The starting design is an 82-residue minibinder that lays one strand and one helix against a bacterial serine-protein kinase.

Target sequence: MQRLSFDFPADTRILAKIGNLAADAGRNAGFNDVGIGDIQLAIDEACTNTIIHGLKKDPSRTFQLIIQWKTDEIEILIHEKGEPFDPSATRIPDPEASLEDRPVGGLGIYFVRELMDKVEYRTDEEGIKTLRMVKRVSKS

Starting binder sequence: MTLEERFRALALEFRPLFEKQFIDPEYTVEVFRKDGLYVIVFTLRFKLPNGKGGYIKFTAYAEKEEDAFNLYRGVLINFFAN

Every structure and effect described here is computed, and none has been confirmed by experiment.

The binder's third strand pairs with a target strand, its Lys57, Thr59 and Tyr61 making backbone hydrogen bonds with the target's Asp7, Ser5 and Arg3. Beside this pairing, binder Phe58 and the second helix's Leu71, Val75 and Phe79 cover a hydrophobic patch formed by target Leu4, Phe6, Phe8, Leu21 and Trp69. Binder Asn78 meets a target helix, while binder Leu48 rests against the target loop at Pro59 and Ser60.

## Trial 1: F58N

F58N, in the third strand, leaves predicted affinity about where it was. Like the phenylalanine, asparagine lies against target Phe6, and it adds a hydrogen bond to the backbone of target Ser5, which may offset the lost hydrophobic surface. Binder Asn78 also trades its hydrogen bonds with target Lys17 and Asn20 for bonding to Asp24. The start remains the running best.

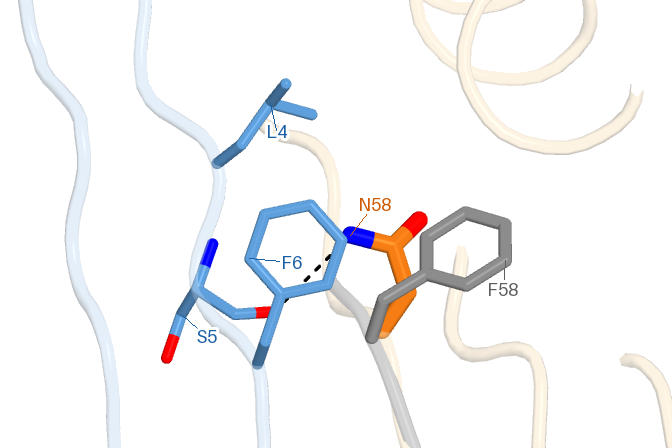
F58N beside target Leu4, Ser5 and Phe6, with the old side chain gray, the new one orange and the target's residues blue. Dashes in these pictures mark polar contacts in a single prediction; the text goes by what most predictions agree on, which may be fewer bonds.

## Trial 2: V75I

In the second helix, V75I is predicted neither to improve nor to impair binding, and is not kept. Isoleucine touches target Leu4 and Phe6 as valine does, but binder Asn78 loses target Leu21 and binder Phe79 loses target Phe6. The extra carbon seems only to redistribute the packing.

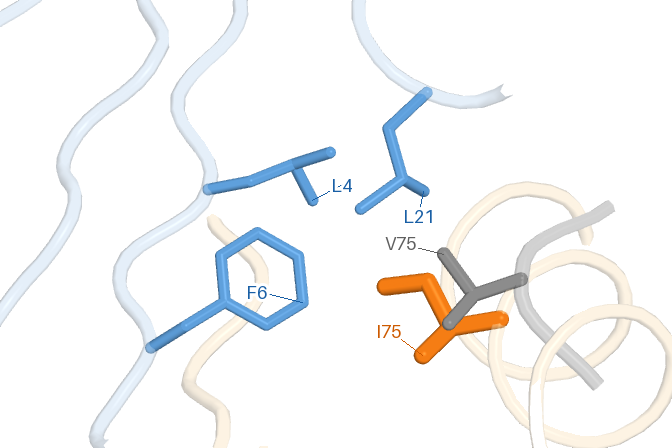
V75I with target Leu4, Phe6 and Leu21.

## Trial 3: Y61Q

Y61Q brings no clear predicted gain or loss, so the start stands. Glutamine preserves both the third strand's backbone hydrogen bond to target Arg3 and the packing against that residue, suggesting that a ring is unnecessary here.

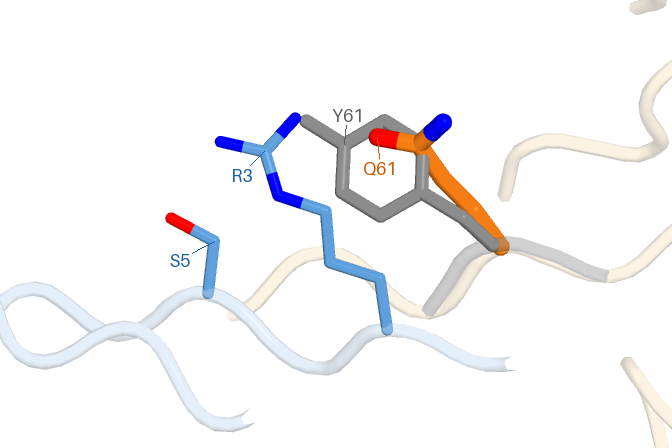
Y61Q with target Arg3 and Ser5.

## Trial 4: Y61N

With Y61N, predicted affinity is about level, and the edit is set aside. The shorter asparagine no longer leans on target Arg3 but keeps the backbone hydrogen bond. Together with the glutamine result, this implies that the position works mainly through its backbone.

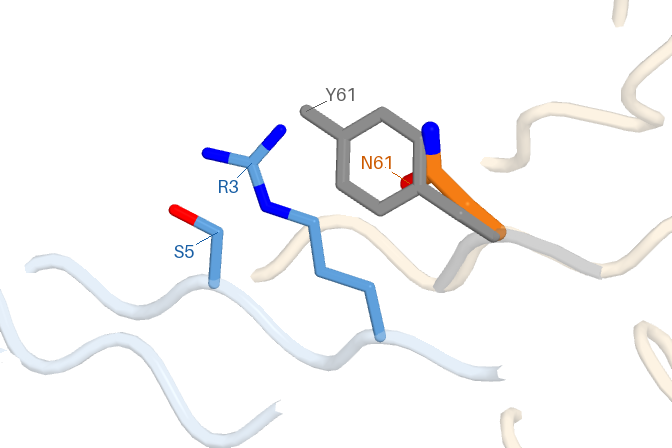
Y61N with target Arg3 and Ser5.

## Trial 5: A60D

A60D, in the third strand, leaves the design about as likely to bind, by the model. Alanine only grazes target Arg3 and Leu4, whereas aspartate settles against Leu4, although a carboxylate is a poor partner for a hydrocarbon side chain. Binder Asn78 meanwhile loses its contacts with target Lys17, Asn20 and Leu21. The edit is not kept.

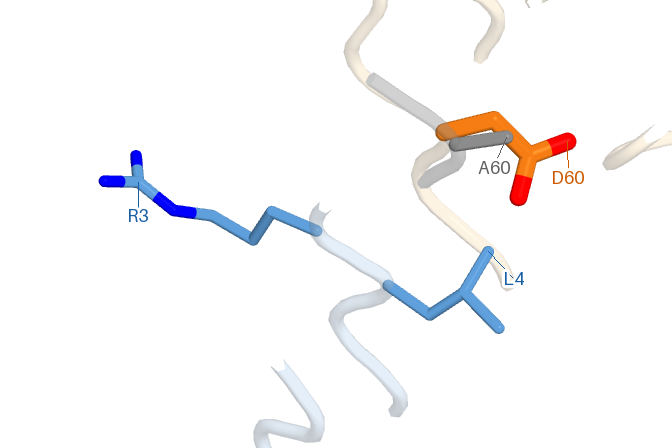
A60D with target Arg3 and Leu4.

## Trial 6: K57N

K57N has little effect on predicted affinity and is dropped. Asparagine gives up lysine's packing against target Asp7, and binder Tyr55 loses its hydrogen bond to target Thr62. The backbone pairing with Asp7 survives and is probably what matters more.

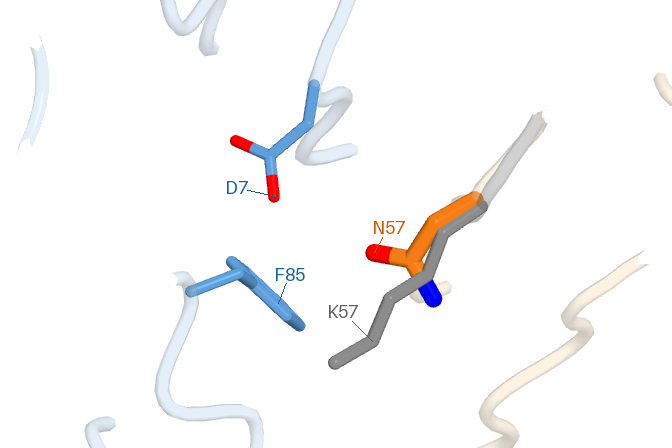
K57N with target Asp7 and Phe85, the old binder superimposed on the new pose.

## Trial 7: N78H

Predicted binding holds steady with N78H, in the second helix, and the running best is unchanged. Asparagine hydrogen-bonds to target Asn20 and the backbone of Lys17. Histidine instead bonds to target Asp24 and lies against Asn20, still touching Leu21. One polar arrangement apparently substitutes for another.

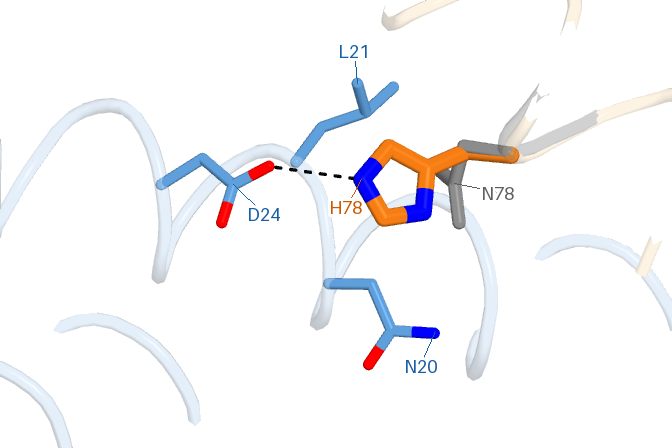
N78H with target Asn20, Leu21 and Asp24, the old binder superimposed on the new pose.

## Trial 8: Y55H

Y55H, in the third strand, makes no appreciable difference to predicted affinity and is not retained. Tyrosine touches target Asp7 and Thr62 and hydrogen-bonds to the latter, while histidine only rests against Thr62. The lost contacts seem to contribute little in this design.

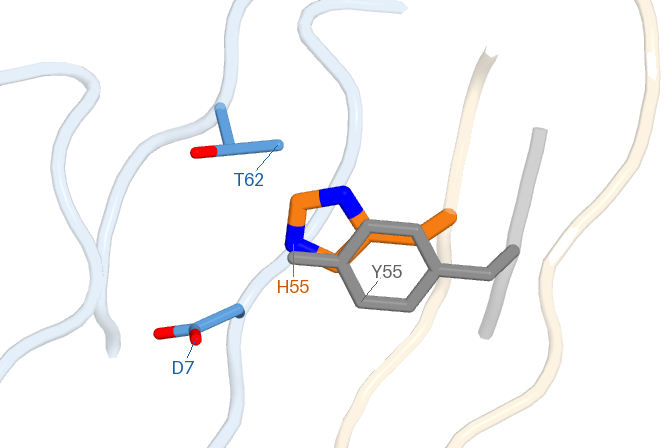
Y55H with target Asp7 and Thr62.

## Trial 9: F79Y

F79Y, in the second helix, is predicted to leave binding much the same, so the start stays. Tyrosine keeps the contacts with target Phe8 and Lys17 but loses Phe6 and Leu21. Binder Val75 now reaches target Leu21, perhaps compensating for the more polar ring.

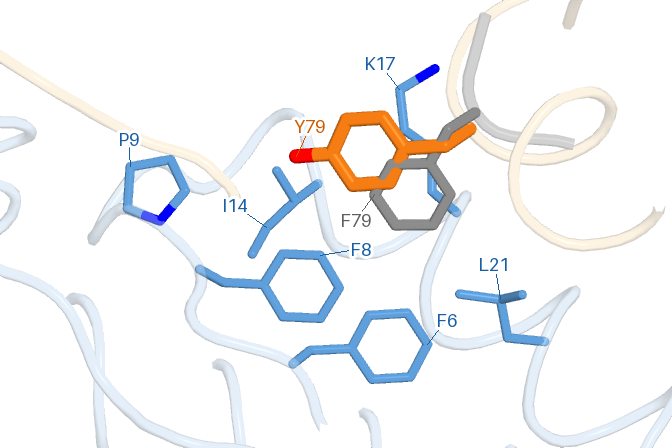
F79Y among target residues including Phe6, Phe8, Lys17 and Leu21.

## Trial 10: G54T

G54T, in the third strand, increases predicted affinity and gives a new running best. Glycine has no lasting contact with the target, whereas threonine hydrogen-bonds to the backbone of target Pro59. Binder Tyr55 also gains a hydrogen bond to target Asp7. These bonds may explain the gain, and a β-branched residue may also steady the strand better than flexible glycine.

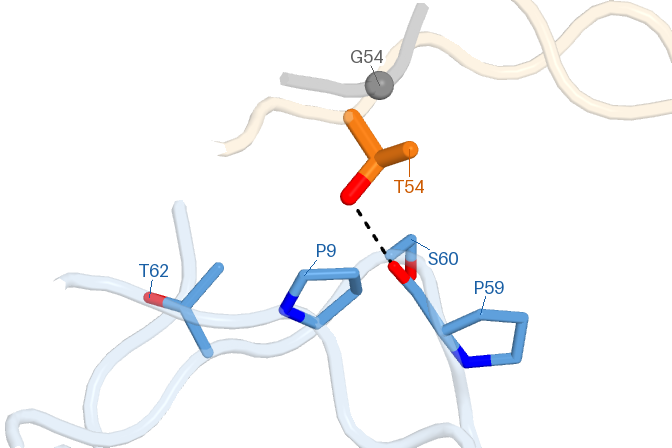
G54T with target Pro9, Pro59, Ser60 and Thr62.

## Trial 11: L12E

L12E, made in the first helix of the G54T design, is predicted to impair binding and is discarded. Neither residue holds a contact with the target, and the only interface change is that binder Leu71 loses target Gln2. The contacts explain little, but a charge in place of leucine may disturb the binder's own packing.

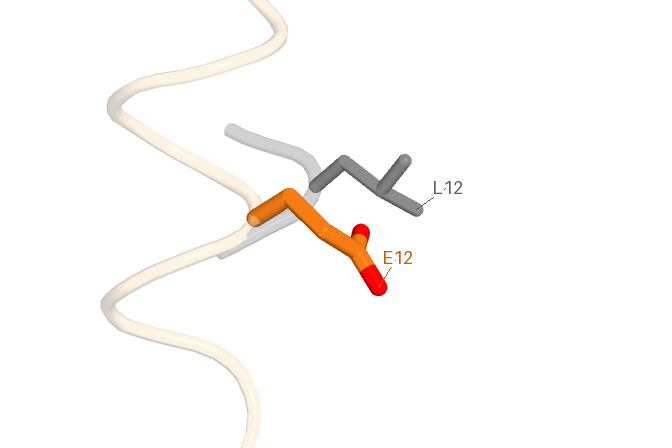
L12E, with no target residue near enough to draw.

## Trial 12: Y55R

Y55R roughly matches the running best in predicted affinity and is not carried forward. Tyrosine touches and hydrogen-bonds to target Asp7 and Thr62. Arginine leaves Thr62 but lies along Asp7 and forms a salt bridge with it, apparently an even exchange.

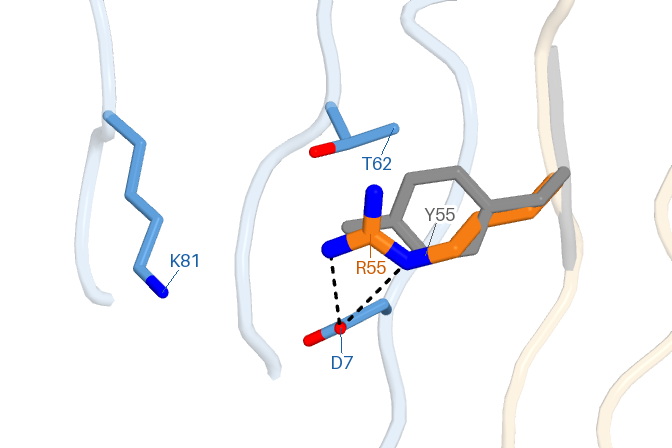
Y55R with target Asp7, Thr62 and Lys81.

## Trial 13: K57Y

K57Y causes a large predicted loss and is rejected. Tyrosine keeps both the backbone hydrogen bond and the packing with target Asp7, so the contacts do not explain the result. Since neutral asparagine is tolerated in the starting design, the bulky ring is a likelier cause than the missing charge.

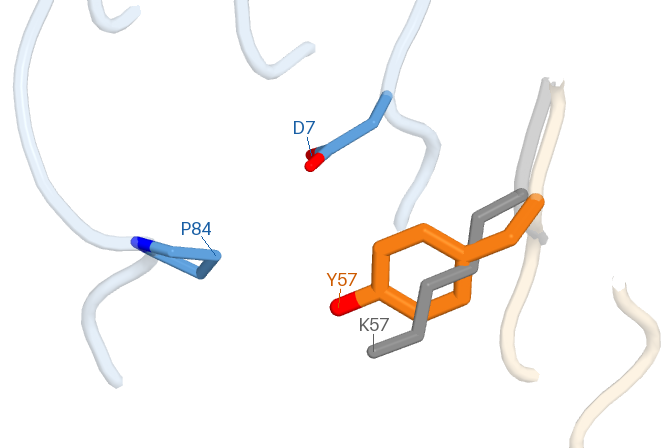
K57Y with target Asp7 and Pro84.

## Trial 14: L48F

With L48F, in the second strand, predicted affinity decreases, and leucine stays. Leucine fits against target Pro59 and Ser60, but phenylalanine meets only Pro59. The hydrogen bonds from binder Thr54 to target Pro59 and from binder Tyr55 to target Asp7 disappear, as does binder Lys57's packing against Asp7. The larger ring may shift this end of the interface.

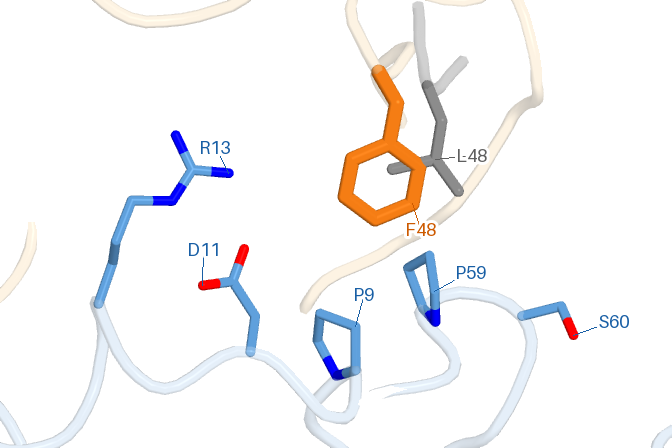
L48F among target residues including Pro9, Pro59 and Ser60.

## Trial 15: F7A

F7A, in the first helix, is predicted to improve binding and joins G54T in the running best. Neither side chain makes a stable contact with the target, and the only interface change is that binder Phe79 loses target Phe6. This does not account for the gain, which may come from an adjustment within the binder's fold.

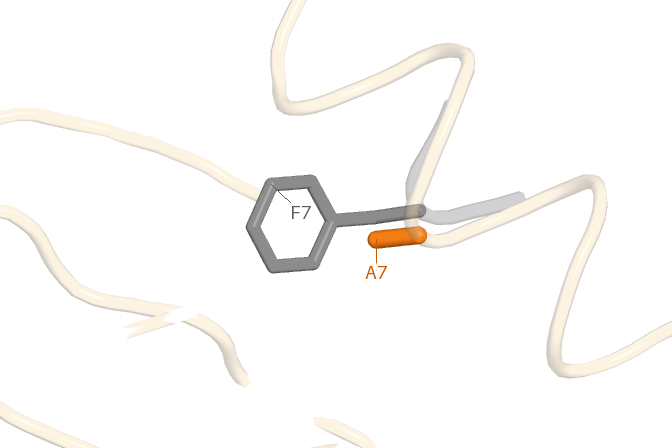
F7A, with no target residue near enough to draw.

## Trial 16: F79L

F79L yields a predicted gain and is kept. Leucine retains phenylalanine's contacts with target Phe8 and Lys17, including the hydrogen bond from its own backbone to Lys17, while binder Asn78 loses its hydrogen bonds to target Lys17 and Asn20. No new contact explains the result. Given that tyrosine makes no difference in the starting design, a smaller aliphatic side chain may simply fit more easily than either ring.

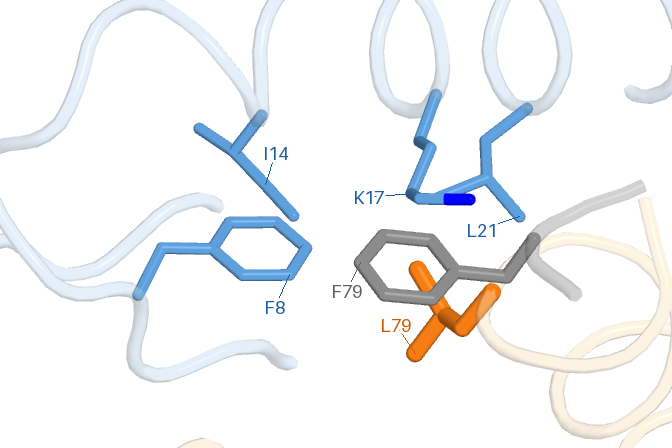
F79L with target Phe8, Ile14, Lys17 and Leu21.

## The resulting design

The best design overall carries F7A, G54T and F79L, and by the model it is far more likely to bind than the start.

Final binder sequence: MTLEERARALALEFRPLFEKQFIDPEYTVEVFRKDGLYVIVFTLRFKLPNGKGTYIKFTAYAEKEEDAFNLYRGVLINLFAN

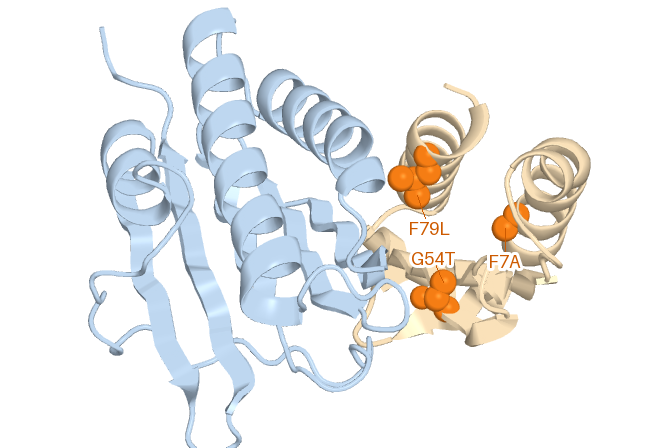
The whole final complex, with the target pale blue, the binder pale orange and the side chains from F7A, G54T and F79L as orange spheres.

## What this target wants from a binder

The predictions favor a strand that pairs with target Arg3, Ser5 and Asp7 through the backbone of binder positions 61, 59 and 57. Side chains along it have some latitude: position 61 accepts glutamine or asparagine, 57 accepts asparagine, and 55 accepts histidine or arginine. At the target's Pro59 loop, the favored binder residues are leucine at 48 and a hydrogen-bonding threonine at 54.

Over the target's hydrophobic patch, the best predicted arrangement uses binder Phe58 with aliphatic residues at 71, 75 and 79. Leucine is preferred at 79, position 58 tolerates asparagine, and nearby 78 takes either asparagine or histidine.

The predictions argue against tyrosine at binder position 57 above all, and also against phenylalanine at 48 and glutamate at 12. That last result, together with the preference for alanine at binder position 7, suggests that the helix behind the interface matters even where it makes no lasting contact with the target.